Engineer: The surface our nanobody covers is a patchwork of helices, strands and loops on PqqD, the pyrroloquinoline quinone biosynthesis peptide chaperone, here from candidate phyla bacteria.

The target sequence is: MSAVSPDNRPRLAPKARLRWDRKAARYMLLYPERGLVLNATAADVVQLCTGEHTVGVIVERLTAKYAAQPREAIEQEVLTFLTRMAERGLIRNGDD

The starting nanobody is: DVQLVESGGGLVQAGGSLRVSCAASGRTSDLDVMGWFRQAPGKEREFVAAIRLSTGSTYYADSVKGRFTISRDSAKNTVYLQMNSLKPEDTAVYYCAADELHPLINLPSLREAEYWGQGTQVTVSS

Here is the predicted structure of the unmutated complex.
Amino acid sequence: MSAVSPDNRPRLAPKARLRWDRKAARYMLLYPERGLVLNATAADVVQLCTGEHTVGVIVERLTAKYAAQPREAIEQEVLTFLTRMAERGLIRNGDD
Amino acid sequence: DVQLVESGGGLVQAGGSLRVSCAASGRTSDLDVMGWFRQAPGKEREFVAAIRLSTGSTYYADSVKGRFTISRDSAKNTVYLQMNSLKPEDTAVYYCAADELHPLINLPSLREAEYWGQGTQVTVSS
Repeated sequence: MSAVSPDNRPRLAPKARLRWDRKAARYMLLYPERGLVLNATAADVVQLCTGEHTVGVIVERLTAKYAAQPREAIEQEVLTFLTRMAERGLIRNGDD
Repeated sequence: DVQLVESGGGLVQAGGSLRVSCAASGRTSDLDVMGWFRQAPGKEREFVAAIRLSTGSTYYADSVKGRFTISRDSAKNTVYLQMNSLKPEDTAVYYCAADELHPLINLPSLREAEYWGQGTQVTVSS
């Protein structure tokens, strides 16, 4: 999987499902081999991975929500997270 | 599974320095975030520092910036916290945390990390 760039439109892969775990009060990302527990910030990113938003838009929304960090740091962390998700086959570029 | 073991805690005079370590073992290949929290008696566990293992990017709580440095030894899956100019307020149990996929955007949210160590006591006397 290629590195994710700001112009990509990430989309959750068809094999993966985002699920709220009522007992743990957190989101999980479920796919055939396993579940992956998501913190609130990771869940915010995944919920925007619909193929409709560029990474740039995702970064803008997170910057508005999480003001303690500069935009550039948020962008780097979002790009890193999405790239790691894509390497695991959990996120696809919406242009593909 | 992943296991985290802290070491290096102890008693130190105010103004002194101490280095604590966290060694990760087990299924460590998927880890990309490691960090430190601390908990003083009667207080909630608070974020201290974190590192993104893949990029080496570091993040610090305001209360420790300029005094503490987090670093890693990727060959051993070990992270270090070098604590300089220590103050009595730094007295706490220091806990190591690790996670696979955790955007370091809201730093206190690393409290939701999947893996934790047992903690190591750091005591700073005046």

Numbering is sequential along each chain and follows no antibody scheme. How do the two meet?

Analyst: The binder's third binding loop, CDR3, lies across target residues including L36, N39, T41, Y66 and F81. CDR1 faces the target's R34 and R84, and CDR2 reaches its E77. The structures, and every verdict on whether a mutation helps, harms or leaves binding alone, come from computation rather than measurement. Each design is compared with the best so far, the template.

Engineer: What does L104R do in the binder's CDR3?

Analyst: It makes the design far less likely to bind, by the model. L104 rests against target E77, with backbone hydrogen bonds to target Q69 and E77. An arginine might seem a natural partner for that glutamate, but the mutant has no reliable predicted placement, so its contacts cannot be read.

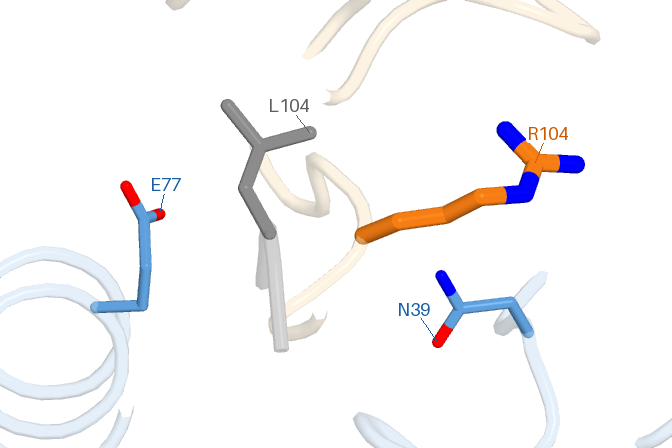
L104R beside target N39 and E77, with the old side chain gray, the new one orange and target residues blue. Here and below, any dashes link polar atoms that lie close in one sampled model; the discussion ignores those that don't recur across predictions.

Engineer: And L104G together with T55G in CDR2?

Analyst: Predicted binding is much less likely, again without a dependable pose. Binder T55 only grazes target T80, whereas L104 leans on target E77. Glycines remove both side chains and may loosen the loops, but the two effects cannot be separated.

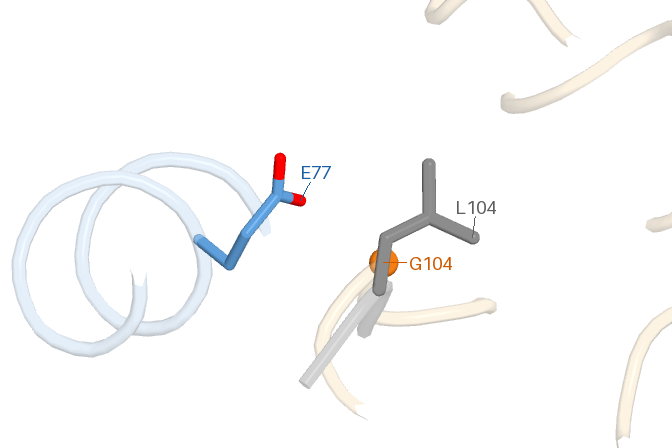
L104G with target E77.

Engineer: What about R111A in CDR3?

Analyst: The model finds it about as likely to bind, so the template stays. Neither arginine nor alanine keeps a steady hold on the target. Elsewhere, binder Y59 meets target Q69, and binder R27 is no longer near the like charge of target R34, to no net benefit.

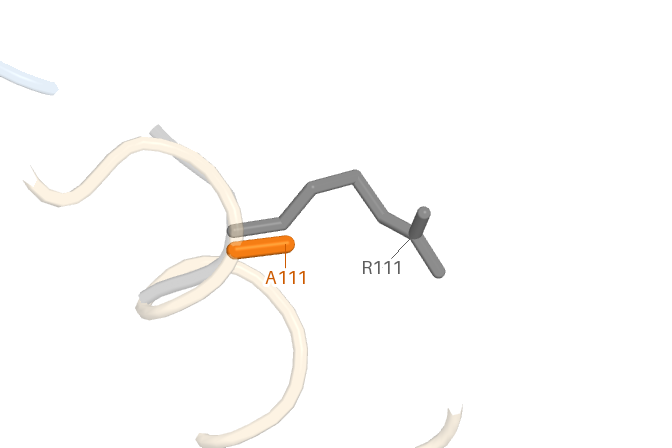
R111A, with no target residue near enough to draw.

Engineer: How does R52V in CDR2 fare?

Analyst: By the model, it is far less likely to bind. R52 forms a salt bridge with target E77, which a short, uncharged valine cannot replace. The mutant's position on the target is uncertain, but the missing charge pair is a plausible cause.

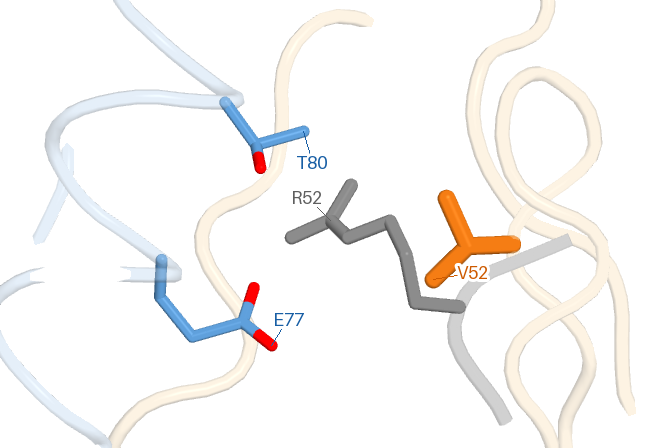
R52V near target E77 and T80.

Engineer: What happens with P103V in CDR3?

Analyst: This design is more likely to bind, by the model, and becomes the template. Valine keeps proline's packing against target T41, A42 and F81 and adds a backbone hydrogen bond to target N39. Unlike proline, it has a backbone NH to donate, which may explain the gain. Other contacts shift, with binder D30 settling against target R88 and binder L104 losing its bond to target Q69.

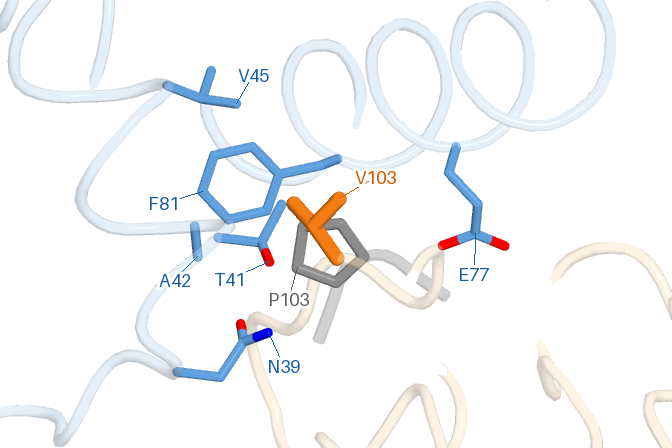
P103V among target N39, T41, A42 and F81.

Engineer: Suppose that valine changes, V103A, along with S54P in CDR2?

Analyst: The computed chance of binding falls sharply. A103 still touches target T41, A42 and F81, but the hydrogen bond to N39 is gone. P54 presses on target R84, which serine only brushes. Alanine may underfill its site, or proline may distort CDR2; either could be responsible.

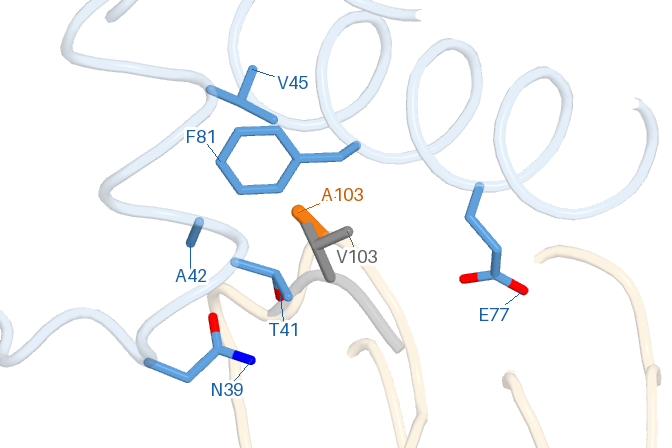
V103A among target N39, T41, A42 and F81.

Engineer: What does I105F do, further along CDR3?

Analyst: It leaves the design less likely to bind in the model. Isoleucine sits against target T41, Y66, I74 and E77, and phenylalanine reaches those plus Q69 and A73. The wider contact does not explain the decline, though the rigid ring may fit less comfortably.

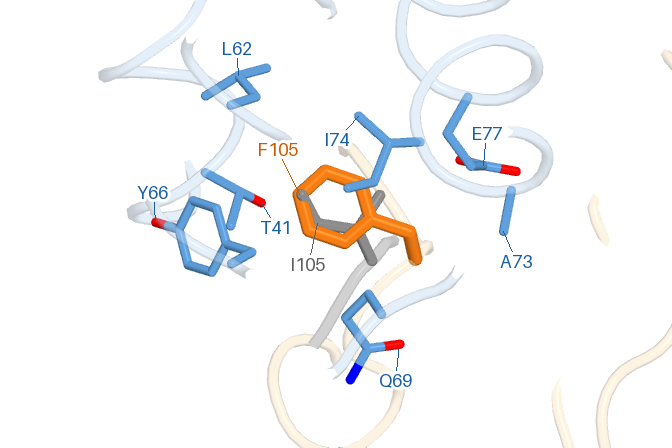
I105F with target T41, Y66, Q69, A73, I74 and E77.

Engineer: And I105L at the same position?

Analyst: Its predicted likelihood of binding is essentially unchanged, and the template keeps isoleucine. Leucine has the same packing partners and adds a backbone hydrogen bond to target Q69, while binder L104 stops packing against target E77. The site seems to accept either branched side chain of this size.

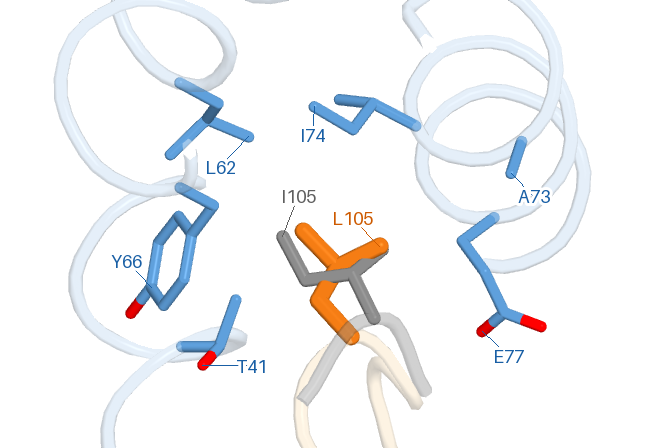
I105L with target T41, Y66, I74 and E77.

Engineer: How about L104P next door?

Analyst: Binding is less likely, the model says. Proline still lies against target E77 but loses leucine's backbone hydrogen bond to it, as expected for a residue without a backbone NH. A new backbone bond from binder I105 to target Q69 apparently does not compensate.

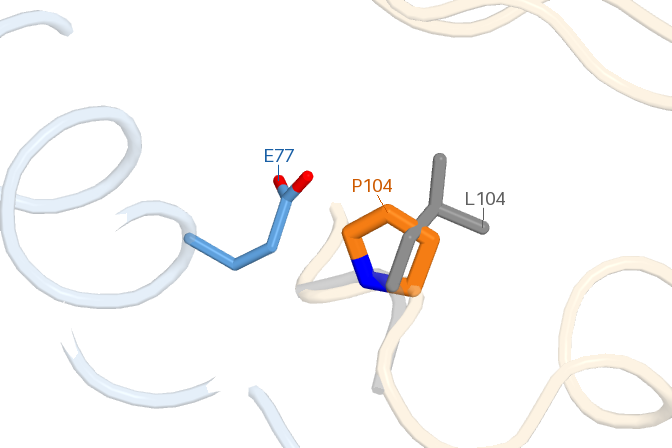
L104P beside target E77.

Engineer: Over in CDR1, what comes of D30W?

Analyst: The model rates it more likely to bind, so W30 joins V103 in the template. Aspartate forms salt bridges with target R34 and R88. Tryptophan gives those up, lies against target L36, R88 and L90, and makes a backbone hydrogen bond to R88. Binder L101 also gains contact with L90, while binder E100 trades its salt bridge to R88 for a backbone bond. Covering the leucines and the arginine's hydrocarbon stem seems worth more here than pairing charges.

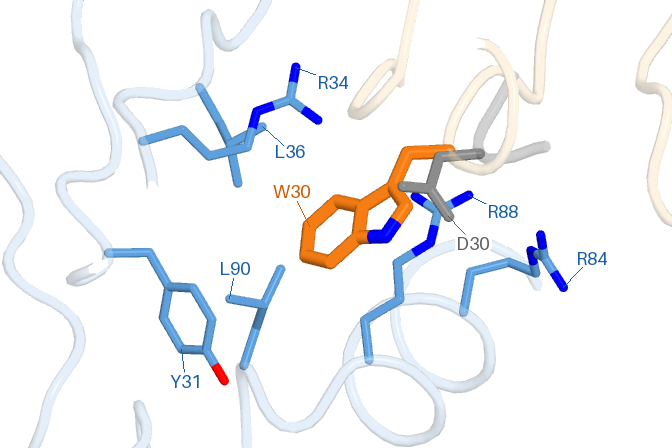
D30W among target R34, L36, R88 and L90.

Engineer: Back in CDR3, what about V103L?

Analyst: That design is far less likely to bind, by the model. Leucine keeps valine's packing partners and extends to target V45, E77 and V78, but loses the backbone bond to target N39. Binder W30 also comes away from target L36 and L90. The longer side chain probably shifts how the whole binder sits.

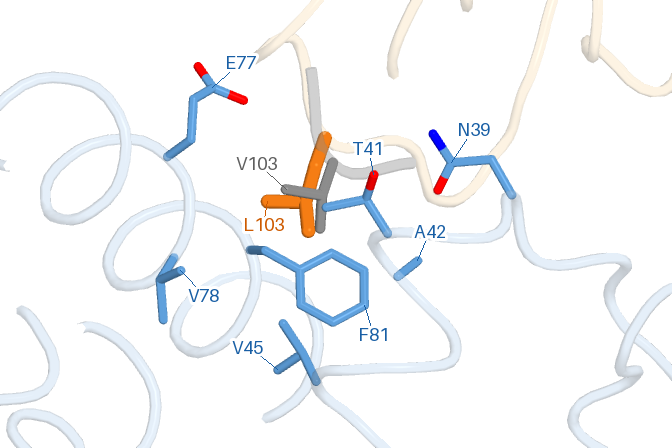
V103L with target N39, T41, A42, V45, V78 and F81.

Engineer: What if L104I and E114V come together in CDR3?

Analyst: The pair makes predicted binding more likely, and both enter the template. I104 keeps leucine's packing and backbone bond with target E77, and V114 touches target V37 as glutamate does. Binder L101 gains a backbone-to-backbone hydrogen bond with target N39, and binder I105 leaves target Q69. With their own contacts unchanged, neither mutation can take the credit alone.

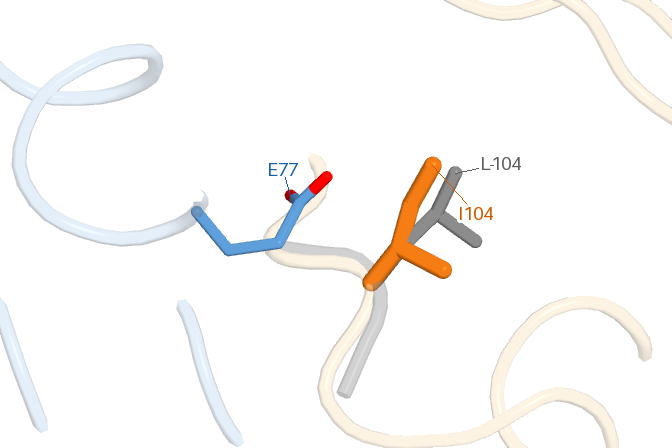
L104I beside target E77.

Engineer: How does E112T in the same loop turn out?

Analyst: It is much less likely to bind, according to the model. E112 packs against target N39 and hydrogen bonds to it and to the backbone of target A40, while its own backbone bonds to target R26. Threonine scarcely reaches N39 and is presumably too short to sustain that network.

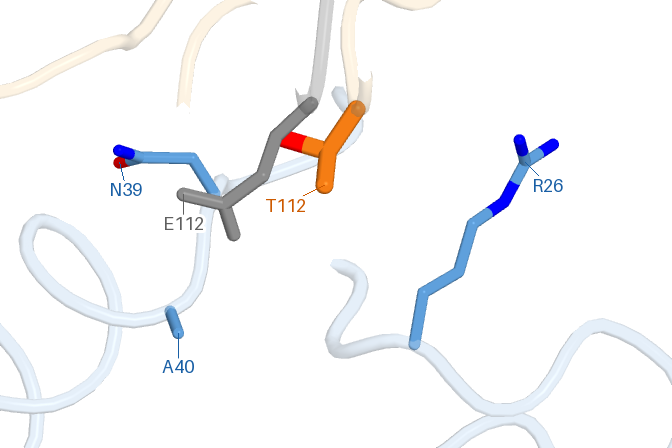
E112T near target R26, N39 and A40.

Engineer: And S109A, also in CDR3?

Analyst: The modelled likelihood of binding drops. Serine and alanine both merely skim target N39, so the contacts offer no explanation. The hydroxyl might help the loop hold its shape.

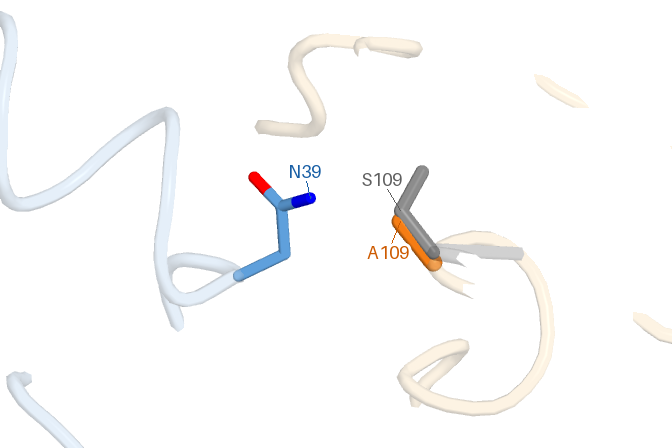
S109A near target N39.

Engineer: What is the effect of V114A?

Analyst: Binding is about equally likely by the model, and valine stays. Alanine still touches target V37. The backbone bond between binder L101 and target N39 disappears without evident cost, which suggests that this bond is not decisive.

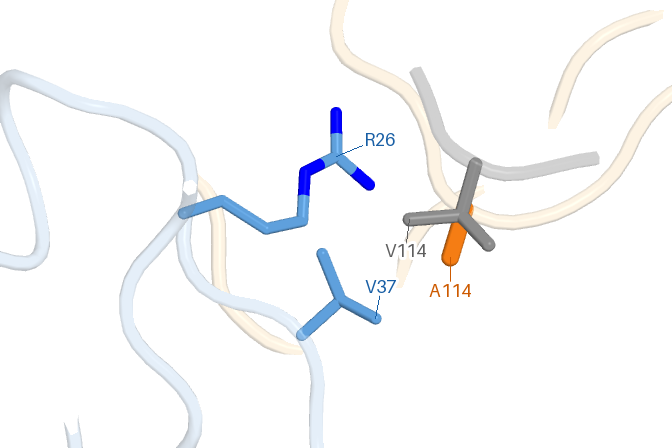
V114A with target R26 and V37.

Engineer: What about E100P with L101F, early in CDR3?

Analyst: Together they make the design far less likely to bind in the model. E100's salt bridge to target R34 goes, and proline finds no lasting contact. F101 keeps target L36, F81 and L90 and adds M85, but loses leucine's contacts with L29, L38 and N39. Binder V103 loses its bond to N39 too. The lost charge, a stiffer backbone or the bulky ring could each contribute.

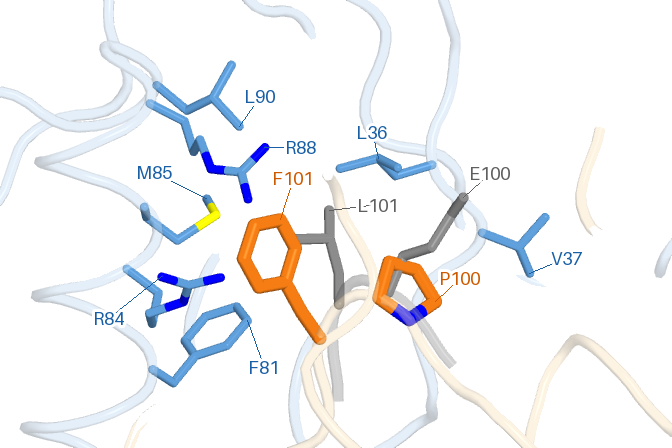
E100P and L101F with target L36, F81, M85 and L90.

Engineer: How does S109P compare with the template?

Analyst: By the model, it is less likely to bind. Serine's faint touch on target N39 vanishes. Binder E100 and L101 gain hydrogen bonds to the backbone of target V37, while binder R52 leaves target T80. As with alanine, an effect on loop shape is possible but unproven.

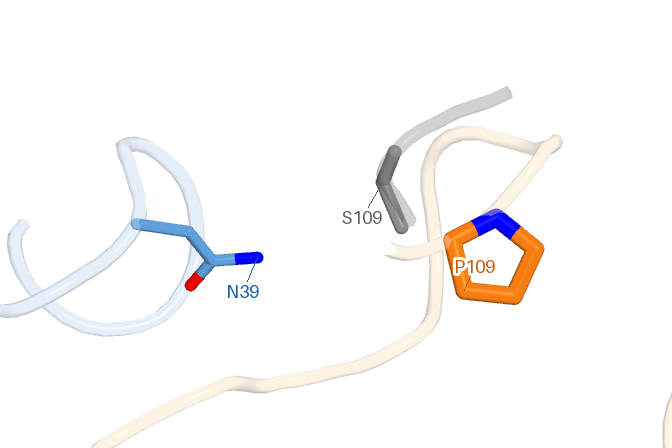
S109P near target N39.

Engineer: And I105M combined with S109L?

Analyst: The prediction is a design much less likely to bind. Methionine keeps isoleucine's contacts with target T41, Y66 and I74 and adds Q69, while L109 has no stable target partner. Target N39 loses its packing with binder E112 and its backbone bond with binder L101. The other replacements of S109 make L109 a suspect, but methionine may share the blame.

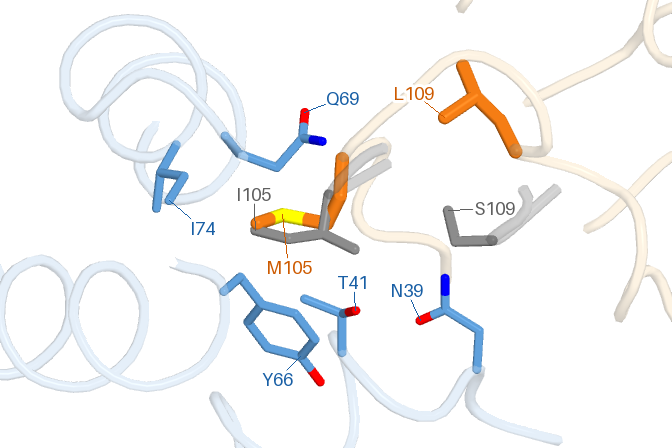
I105M and S109L with target N39, T41, Y66, Q69 and I74.

Engineer: Which design comes out best overall?

Analyst: The template carrying D30W, P103V, L104I and E114V. By the model it is far more likely to bind than the starting nanobody, and its interface is predicted with confidence.

Its sequence is: DVQLVESGGGLVQAGGSLRVSCAASGRTSWLDVMGWFRQAPGKEREFVAAIRLSTGSTYYADSVKGRFTISRDSAKNTVYLQMNSLKPEDTAVYYCAADELHVIINLPSLREAVYWGQGTQVTVSS

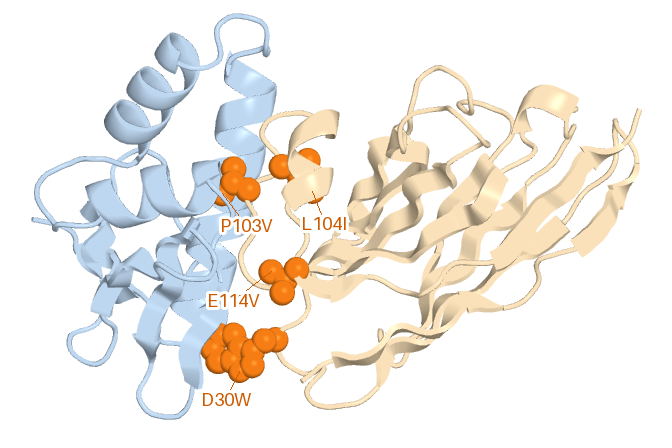
The whole final complex, with the target pale blue, the binder pale orange and side chains that differ from the start as orange spheres.

Engineer: So what does this target want from a binder?

Analyst: The predictions favor a CDR3 with branched, nonpolar side chains of closely matched size. Binder L101 covers target L29, L36, L38, F81 and L90. Valine at binder position 103 fits against target T41, A42 and F81 while its backbone bonds to N39. Isoleucine or leucine suits binder position 104, against target E77, and position 105, against target T41, Y66 and I74. In CDR1, tryptophan at 30 extends the cover over target L36, R88 and L90.

Around that core, the predictions favor keeping the polar anchors: binder R52 paired with target E77, and binder E112 bonded to target N39 and A40. Serine is preferred at binder position 109 despite its slight contact, while 111 and 114 tolerate alanine.

They disfavor shortening those anchors, putting leucine at 103 or phenylalanine at 105, and placing arginine or proline at 104. A larger side chain that touches more of this target can still lower predicted binding, particularly when the backbone bond from binder position 103 to target N39 is lost.